Scientist: The surface our antibody Fv covers is mostly strands and loops, on ribosomal protein S18-alanine N-acetyltransferase from Sphingomonadaceae.

The target sequence is: MSDIVVTEAGISAIDRVMEVMNSAFDPGYGEAWNEVQTMSMLAMPGVWLSLAWIGEQPVGFALNRQIVDEAELLLLAVSPDHRRQGVAMALLDRSRAILRQRNGHRLHLEVRHNNPAIELYKRAGFVQIGRRPGYYHGANGQIHDALTLSCALSQA

The starting design is: VH: EVQLVESGGGLVQPGGSLRLSCAASGFTLSNYFIHWVRQAPGKGLEWVAYINPQGGTAYYADSVKGRFTISADTSKNTAYLQMNSLRAEDTAVYYCARDSKFFGGMQPVFDYWGQGTLVTVSS VL: DIQMTQSPSSLSASVGDRVTITCRASQSIGLYLAWYQQKPGKAPKLLIYSAVLLQSGVPSRFSGSRSGTDFTLTISSLQPEDFATYYCQQNLSAPWTFGQGTKVEIK

This is the structural model for those sequences.
Amino acid sequence: MSDIVVTEAGISAIDRVMEVMNSAFDPGYGEAWNEVQTMSMLAMPGVWLSLAWIGEQPVGFALNRQIVDEAELLLLAVSPDHRRQGVAMALLDRSRAILRQRNGHRLHLEVRHNNPAIELYKRAGFVQIGRRPGYYHGANGQIHDALTLSCALSQA
Amino acid sequence: EVQLVESGGGLVQPGGSLRLSCAASGFTLSNYFIHWVRQAPGKGLEWVAYINPQGGTAYYADSVKGRFTISADTSKNTAYLQMNSLRAEDTAVYYCARDSKFFGGMQPVFDYWGQGTLVTVSS
Amino acid sequence: DIQMTQSPSSLSASVGDRVTITCRASQSIGLYLAWYQQKPGKAPKLLIYSAVLLQSGVPSRFSGSRSGTDFTLTISSLQPEDFATYYCQQNLSAPWTFGQGTKVEIK
Repeated sequence: MSDIVVTEAGISAIDRVMEVMNSAFDPGYGEAWNEVQTMSMLAMPGVWLSLAWIGEQPVGFALNRQIVDEAELLLLAVSPDHRRQGVAMALLDRSRAILRQRNGHRLHLEVRHNNPAIELYKRAGFVQIGRRPGYYHGANGQIHDALTLSCALSQA
Repeated sequence: EVQLVESGGGLVQPGGSLRLSCAASGFTLSNYFIHWVRQAPGKGLEWVAYINPQGGTAYYADSVKGRFTISADTSKNTAYLQMNSLRAEDTAVYYCARDSKFFGGMQPVFDYWGQGTLVTVSS
Repeated sequence: DIQMTQSPSSLSASVGDRVTITCRASQSIGLYLAWYQQKPGKAPKLLIYSAVLLQSGVPSRFSGSRSGTDFTLTISSLQPEDFATYYCQQNLSAPWTFGQGTKVEIK
């Protein structure tokens, strides 16, 4: 198993983020952000970005925003060529570690109900707390619920 | 410049029907969720329904399910609420509201509202 | 369904007073809460989203806070134009639910 290195990054890494963004999301669901959207979010208070690397290749990223004592994982993306190698869990663990260091207590995320990543989130201790029926509408006409999942961080 | 304008309210007898319209301007309807929220005279706000205008997927409050139908015509930038089998308790001002675009994860919120249209159900 | 219990149902205050309105969720909703202002005969207007973030164009005398499932809207120095009814709303899960409203009257 290659070593996965996770680092915090800023706006100067936008090109590397967009490499992963454009490869990781199925365009049929409209979930990928364009560069302007991504840069706009990176400028917001409470936002941090982590990149995952294997060697010099970016293989994933996580984009998070904290408001007061809670955060949302806005995007978690893994390059298709590096899936099932622990990249998503490494990014998620990093997001939770940073949130804990910043005195955060819960991490939330939103995911369409048929996203395979739900099994990863359940194993990581996330539980469903909300549902928005039919909130996602794919380009192919498929209808998907949006689920809100939440994970309480252990207290230090 | 974002505007929502409701129309089609009026007086109707119990068991009757009305169709409300929500004309949008200053934004493209298909990029947002549209909600209906109602307010009975002297009462609070009650959510009624929403629609994703792309594909017409809708969800309803239990109090109106089976009687109301929300729809959208993206070519006219307009959403509709078809109200059938009306009851006295449906008497209210009906607002349409825009569900803000996802940004920052703490959505949805109703960032723009129409001025409302009054529906009175009375014999 | 997530219930929102808002208090008080009404209050009277003078211009310049500090006003607080509370809203309690029946379960954990994180920061998935908004506050709206509604003046008589008008549509509601968004004031606060994400429990604590001020909507663009809203005066800085308005603020929101959270402690657990208890949410507070504060007006630091009440102005004559703040006479209105205020509603909280959870936006975590359908069906979207509002508090019962708080009518603020100027003495």

Numbering runs sequentially along each chain rather than by an antibody scheme. Where does this design, our current lead, sit?

Colleague: The structures and binding outcomes here are all computed predictions, not measurements. The heavy chain covers the target loop around Tyr135. The light chain meets target Ile67 through Glu70 and runs alongside target Ile129 through Pro133.

Scientist: Would the variant with heavy-chain Asn52→Leu and light-chain Leu92→Ile bind more weakly than the current lead, or more strongly?

Colleague: Probably neither; predicted binding is roughly equal, so neither substitution is kept. Heavy-chain Leu52 rests against target His137, which asparagine only grazes. Light-chain Ile92 covers target Ile129, Gly130 and Thr148 as leucine does, suggesting this patch accepts either aliphatic shape.

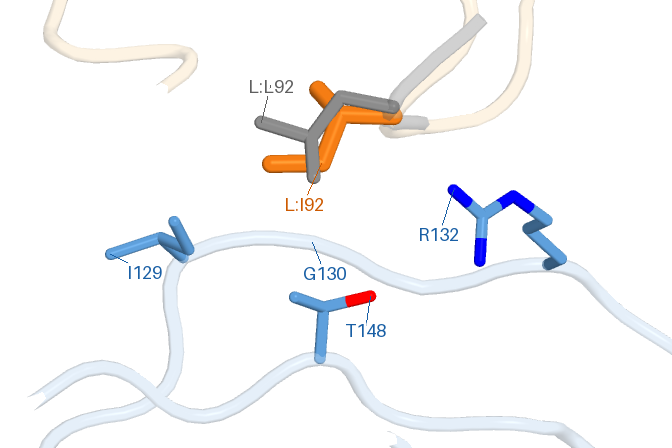
Light-chain Leu92→Ile, with the old side chain gray, the new one orange, and target Ile129, Gly130, Arg132 and Thr148 blue. Throughout, dashed lines are the polar contacts of just the one model drawn; a bond that most other predictions lack is treated as absent in the text.

Scientist: True or false: heavy-chain Phe33→Val and Lys101→Ile with light-chain Leu92→Tyr would cost some binding.

Colleague: True, the predicted loss is large. In the current lead, heavy-chain Phe33 lies against target Tyr135, heavy-chain Lys101 has no stable partner, and light-chain Leu92 covers target Ile129. Valine may be too short or tyrosine too bulky, but the variant cannot be placed reliably, so the cause stays open.

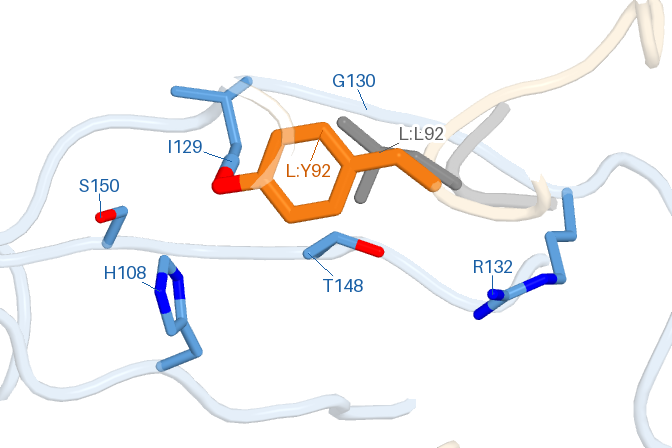
Light-chain Leu92→Tyr with target His108, Ile129, Gly130 and Thr148.

Scientist: If the current lead acquires heavy-chain Phe103→Asp and light-chain Leu53→Phe, which way does binding move?

Colleague: Probably nowhere; the prediction stays flat. Heavy-chain Phe103 only brushes target Gln37 and Met41, so an aspartate with no lasting contact seems to forfeit little. Light-chain Phe53 takes over leucine's hydrophobic contact with target Ile67.

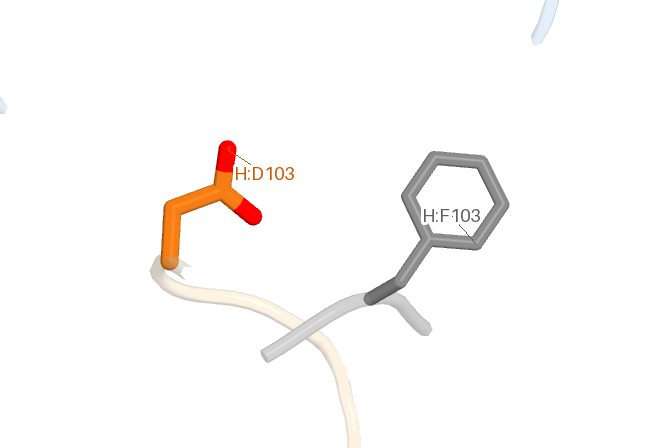
Heavy-chain Phe103→Asp, with the old binder overlaid on the new pose and no target residue near enough to draw.

Scientist: Could light-chain Gly30→Asn, Val52→Leu and Ala94→Val weaken the interaction?

Colleague: Yes, it is predicted to weaken greatly. Beforehand, light-chain Gly30 skims target Glu70 and His108, light-chain Val52 meets target Val68, and light-chain Ala94 sits against target Pro133 while pairing backbones with target Arg131. A branched valine might disturb that pairing, but no dependable arrangement emerges to show it.

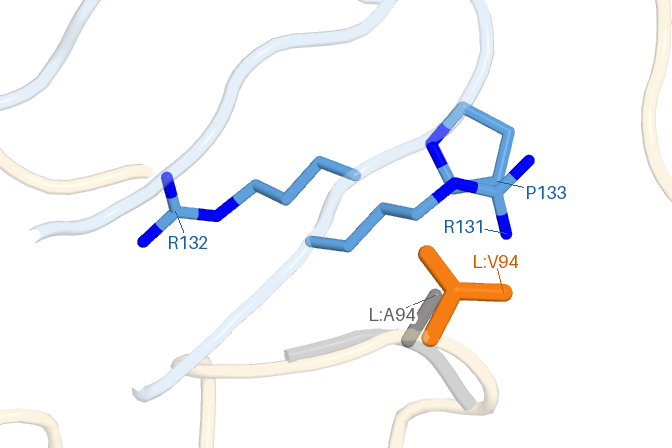
Light-chain Ala94→Val with target Arg131, Arg132 and Pro133.

Scientist: Would heavy-chain Tyr50→Arg with light-chain Tyr32→Gly and Ser50→Lys make binding weaker or stronger?

Colleague: Much weaker, the prediction says, and the placement becomes uncertain. Heavy-chain Tyr50 normally hydrogen-bonds to the target Pro133 backbone, light-chain Tyr32 covers target His108 and Thr148, and light-chain Ser50 grazes target Ile67. Removing both rings could matter, as could adding positive charge near target Arg132.

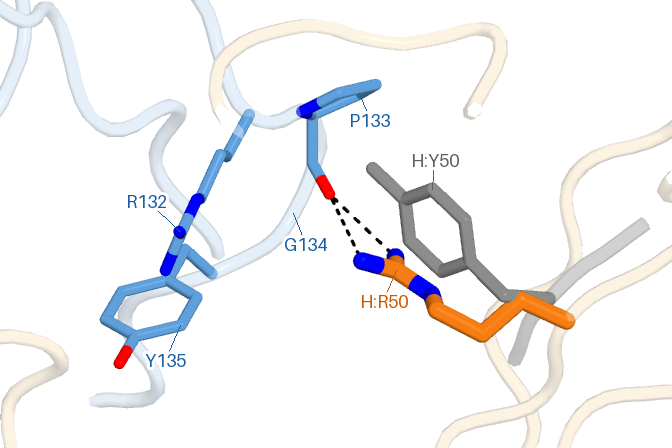
Heavy-chain Tyr50→Arg with target Arg132 through Tyr135.

Scientist: True or false: light-chain Leu31→Tyr and Tyr32→Trp would cost some binding.

Colleague: False; predicted binding improves, and this variant becomes the current lead. Light-chain Tyr31 keeps leucine's contacts with target Ile67 and Glu70, reaches target Val68 and hydrogen-bonds to target Asp69, which loses its salt bridge to light-chain Arg66. Light-chain Trp32 still covers target His108 and Thr148, and light-chain Trp96 now meets target Tyr135. A ring bearing a hydroxyl plausibly suits the mixed hydrophobic and acidic patch, though either substitution could supply the gain.

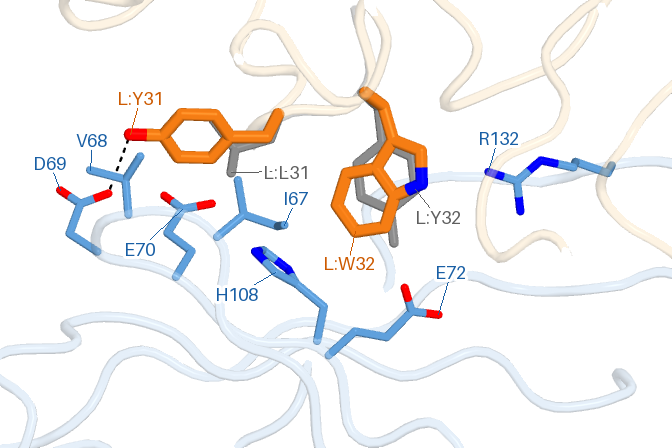
Light-chain Leu31→Tyr and Tyr32→Trp with target Ile67 through Glu70, His108 and Arg132.

Scientist: Suppose the current lead takes heavy-chain Gly55→Ser and Met106→Ile. Where does binding go?

Colleague: It is expected to stay level, so the lead stands. Heavy-chain position 55 trades a faint touch on target His137 for another on Ile143. Heavy-chain Ile106 gives up methionine's packing with target Met41 and Leu74 and merely skims Arg65, suggesting that packing is dispensable.

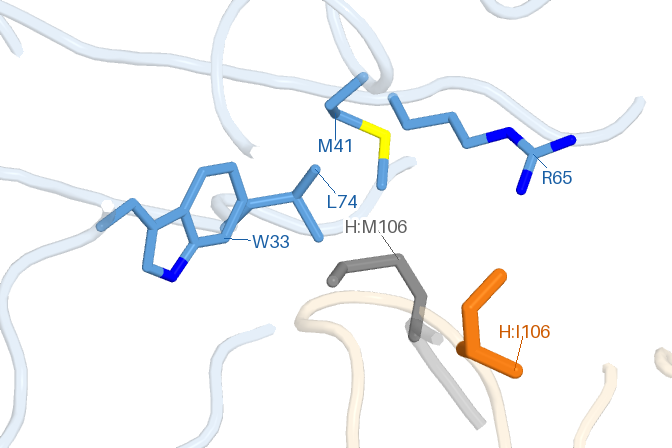
Heavy-chain Met106→Ile with target Trp33, Met41, Arg65 and Leu74.

Scientist: Could heavy-chain Asp99→Arg and light-chain Asn91→Glu weaken the interaction?

Colleague: Yes, severely, according to the prediction. Heavy-chain Asp99 hydrogen-bonds to target Tyr135, whereas arginine brings a like charge close to target Arg132. Light-chain Glu91 keeps the backbone hydrogen bond to that target arginine and adds a salt bridge, but the lead's bridge from heavy-chain Lys101 to target Glu110 disappears. Repulsion and lost contacts seem to outweigh the new pairing.

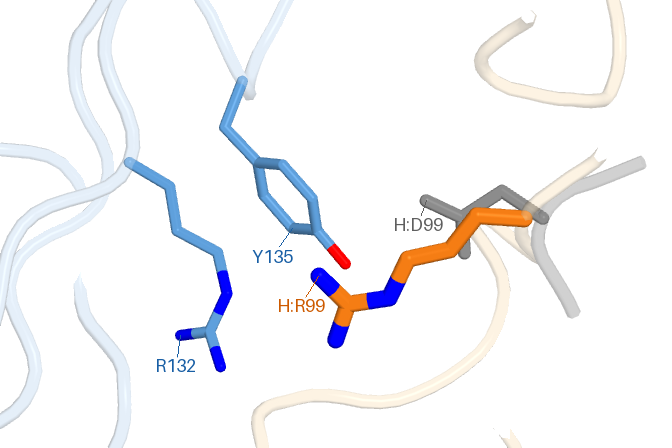
Heavy-chain Asp99→Arg with target Arg132 and Tyr135.

Scientist: Would a variant carrying heavy-chain Pro108→Leu and light-chain Gly30→Asn bind more weakly or more strongly?

Colleague: Probably neither; modelled binding is similar, and the lead is unchanged. Heavy-chain position 108 shifts its packing from target Arg132 to Tyr135. Light-chain Asn30 hydrogen-bonds to target Glu70, which glycine hardly reaches, and meets His108. Losses elsewhere, including the heavy-chain Lys101 salt bridge, may cancel those gains.

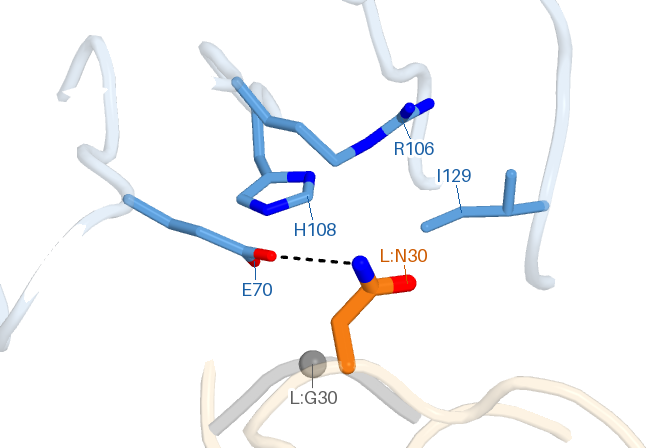
Light-chain Gly30→Asn with target Glu70, Arg106, His108 and Ile129.

Scientist: True or false: heavy-chain Phe33→Met, Gly55→Ala and Phe102→Leu would cost some binding.

Colleague: False; predicted binding is retained, though nothing carries forward. Heavy-chain Met33 replaces the ring against target Tyr135, so a long hydrophobic side chain appears sufficient. Heavy-chain Ala55 makes fuller contact with target His137, while heavy-chain Leu102 loses only a glancing touch on target Gln37.

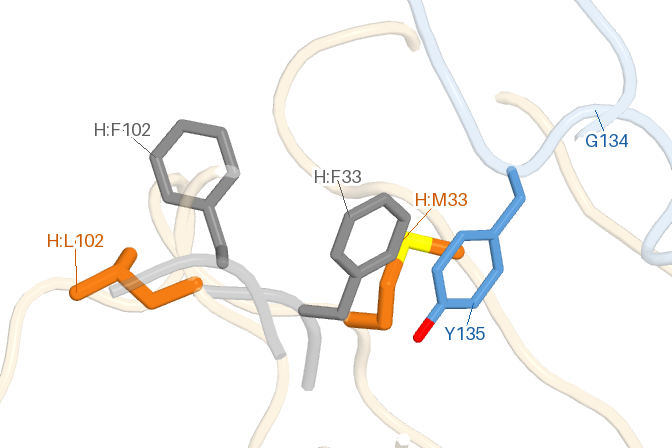
Heavy-chain Phe33→Met and Phe102→Leu with target Gly134 and Tyr135.

Scientist: If the current lead acquires heavy-chain Gly55→Ser and Lys101→Arg, which direction does binding move?

Colleague: Probably nowhere; computed binding is flat, and the lead stays. Heavy-chain Arg101 preserves lysine's salt bridge to target Glu110 and its packing against Tyr135, as befits another long, positive side chain. Heavy-chain position 55 remains marginal, brushing target Gly141 instead of His137.

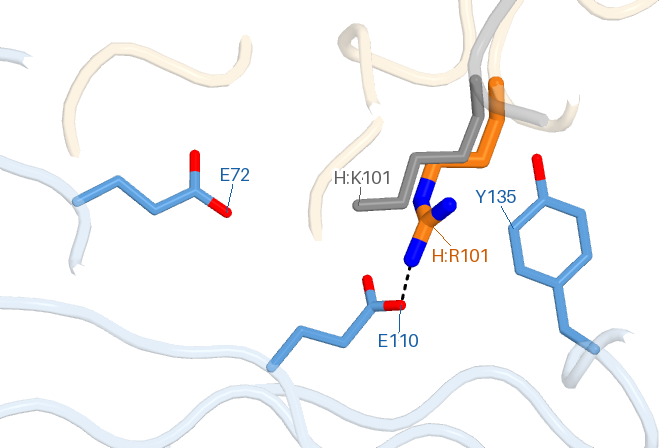
Heavy-chain Lys101→Arg with target Glu72, Glu110 and Tyr135.

Scientist: Could heavy-chain Tyr50→Arg with light-chain Gly30→Gln and Ser93→Ala weaken the interaction?

Colleague: Yes, a steep loss is expected, with no trustworthy placement. In the lead, heavy-chain Tyr50 engages target Pro133 and Tyr135, light-chain Gly30 skims target Glu70, and light-chain Ser93 hydrogen-bonds to the target Arg131 backbone. Both variants with heavy-chain Arg50 fare badly, hinting at repulsion from target Arg132, but neither isolates it.

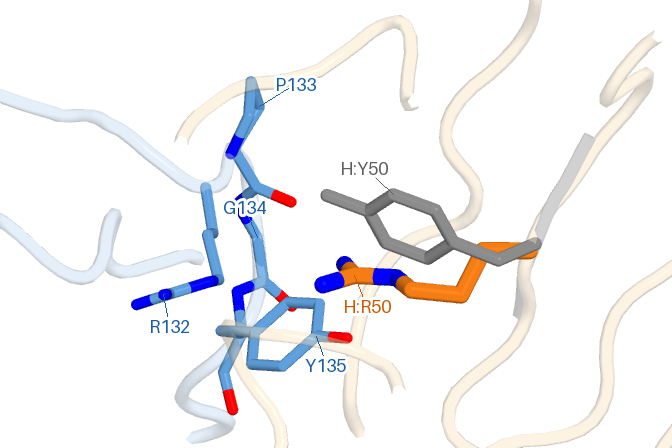
Heavy-chain Tyr50→Arg, overlaid on the earlier design's pose, with target Arg132 through Tyr135.

Scientist: Would heavy-chain Tyr50→Leu and Phe102→Ala with light-chain Tyr31→Lys make binding weaker or stronger?

Colleague: Far weaker, by prediction. Light-chain Lys31 forms a salt bridge with target Glu72 and a backbone hydrogen bond to Glu70, but abandons tyrosine's packing and its bond to target Asp69. Heavy-chain Leu50 keeps target Tyr135 but loses Pro133, and heavy-chain Ala102 no longer grazes target Gln37. The new charge pair apparently cannot replace what the rings provide.

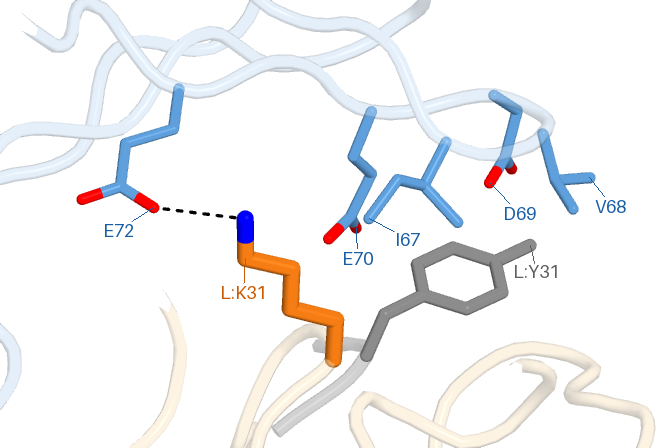
Light-chain Tyr31→Lys with target Ile67 through Glu70 and Glu72.

Scientist: True or false: heavy-chain Tyr50→Leu and Gly104→Pro with light-chain Val52→Ile would cost some binding.

Colleague: False; it gains predicted binding and becomes the current lead. Heavy-chain Pro104 nestles against target Trp33 and Gln37, where glycine has no stable contact, and may also stiffen its loop. Light-chain position 52 moves from target Val68 to Ile67. Heavy-chain Leu50 again gives up target Pro133 and keeps Tyr135, which gains a hydrogen bond from heavy-chain His35 and packing from heavy-chain Asp99. No substitution earns sole credit, but leucine's presence here suggests the previous variant's loss involves its other changes.

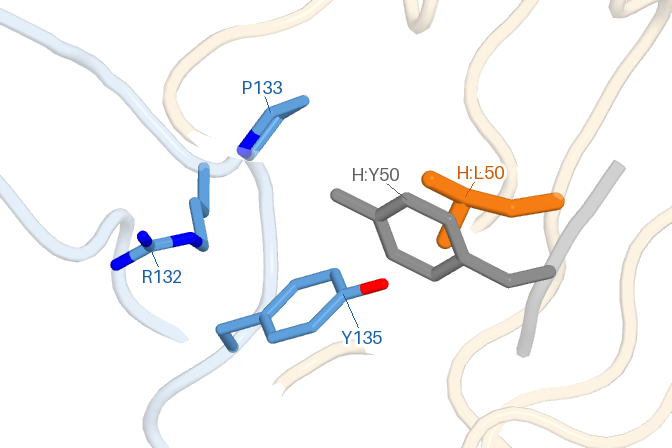
Heavy-chain Tyr50→Leu with target Arg132, Pro133 and Tyr135.

Scientist: Suppose this lead acquires heavy-chain Phe33→Asp and Phe102→Tyr with light-chain Ser93→Asn. Which way does binding move?

Colleague: Sharply downward, in the prediction. Heavy-chain Tyr102 still meets target His137, and light-chain Asn93 preserves the contacts with target Gly130 and Arg131. Heavy-chain Asp33 bonds to target His137 instead of covering Tyr135, which also loses heavy-chain His35 and Leu50. Unpacking that target tyrosine is the likeliest explanation.

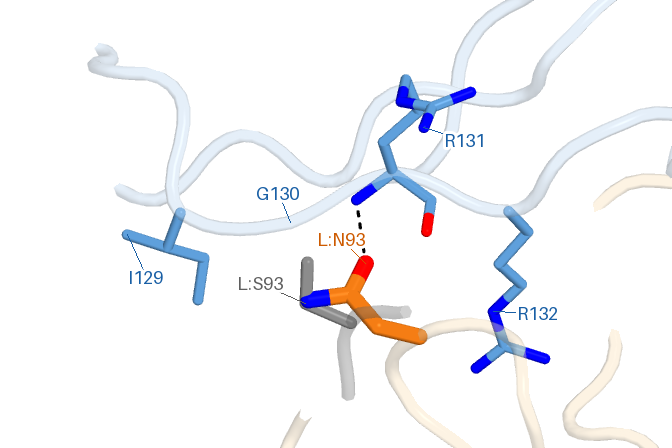
Light-chain Ser93→Asn with target Ile129 through Arg132.

Scientist: Could heavy-chain Gly105→Ser and Met106→Ile with light-chain Ala94→Ser weaken the interaction?

Colleague: Yes, modelled binding falls a long way. Both heavy-chain positions make at most faint contacts before and after, and light-chain Ser94 keeps alanine's contacts with target Arg131 and Pro133. Heavy-chain Pro104 does lose target Trp33, perhaps through a change in loop shape, but the contacts hardly explain so large a drop.

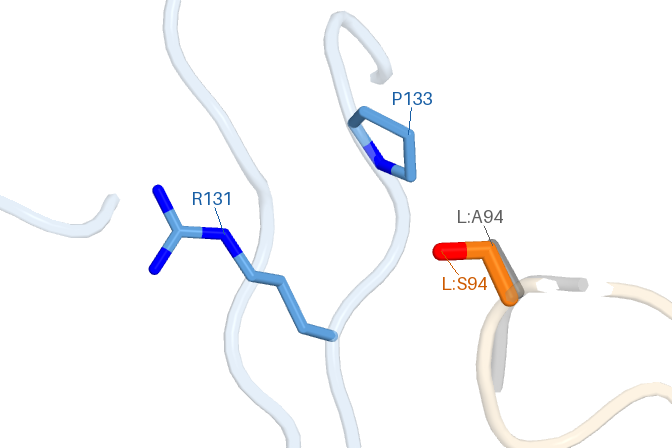
Light-chain Ala94→Ser with target Arg131 and Pro133.

Scientist: Would the heavy-chain Leu50→Glu and Gly105→Ser variant bind more weakly than the current lead, or more strongly?

Colleague: More weakly is the prediction. Heavy-chain Glu50 exchanges packing against target Tyr135 for a salt bridge with Arg132. Heavy-chain Asp99 switches partners likewise, and heavy-chain His35 loses its bond to that tyrosine. Heavy-chain Ser105, like glycine, only skims the target. Salt bridges seem a poor trade here, although the serine may contribute.

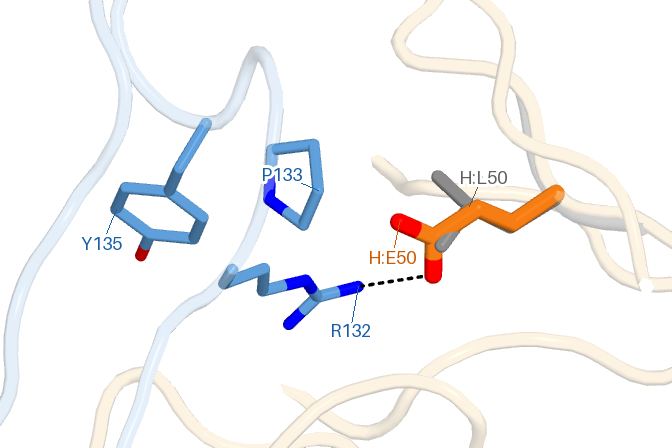
Heavy-chain Leu50→Glu with target Arg132, Pro133 and Tyr135.

Scientist: Which design comes out best overall?

Colleague: The one carrying heavy-chain Tyr50→Leu and Gly104→Pro with light-chain Leu31→Tyr, Tyr32→Trp and Val52→Ile. It is predicted to bind better than the start, with a confidently modelled interface.

Its sequence is: VH: EVQLVESGGGLVQPGGSLRLSCAASGFTLSNYFIHWVRQAPGKGLEWVALINPQGGTAYYADSVKGRFTISADTSKNTAYLQMNSLRAEDTAVYYCARDSKFFPGMQPVFDYWGQGTLVTVSS VL: DIQMTQSPSSLSASVGDRVTITCRASQSIGYWLAWYQQKPGKAPKLLIYSAILLQSGVPSRFSGSRSGTDFTLTISSLQPEDFATYYCQQNLSAPWTFGQGTKVEIK

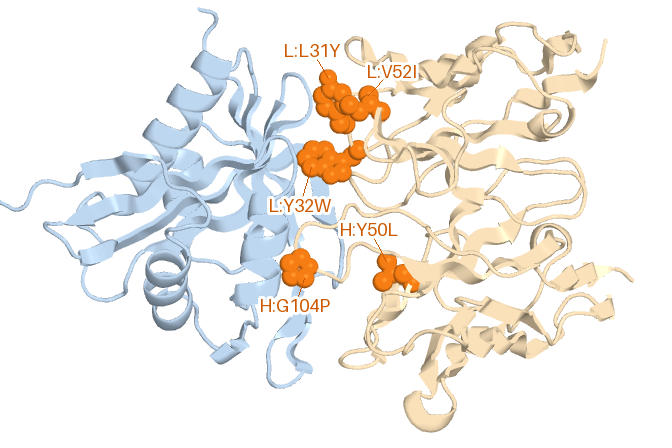
The whole final complex, with the target pale blue, the binder pale orange and side chains differing from the start as orange spheres.

Scientist: What does this target want from a binder?

Colleague: The predictions favor surrounding target Tyr135. On the heavy chain, that means phenylalanine or methionine at 33, leucine or tyrosine at 50, hydrogen bonds from His35 and Asp99, and lysine or arginine at 101, which also pairs with target Glu110. Heavy-chain Pro104 extends the interface to target Trp33 and Gln37.

On the light chain, they favor tyrosine at 31 over target Ile67 through Glu70, an aromatic ring at 32 against target His108 and Thr148, and aliphatic side chains at 52 and 92. Light-chain residues 91 through 94 hold target Arg131 and Arg132 through hydrogen bonds involving backbone atoms.

They disfavor variants with charge at heavy-chain 33 or 50, arginine at heavy-chain 99, serine at heavy-chain 105, or a ring removed from light-chain 31 or 32. Each warning is an inference from combined substitutions, but the predictions repeatedly favor keeping the packing around target Tyr135 and Ile67 over trading it for a new salt bridge.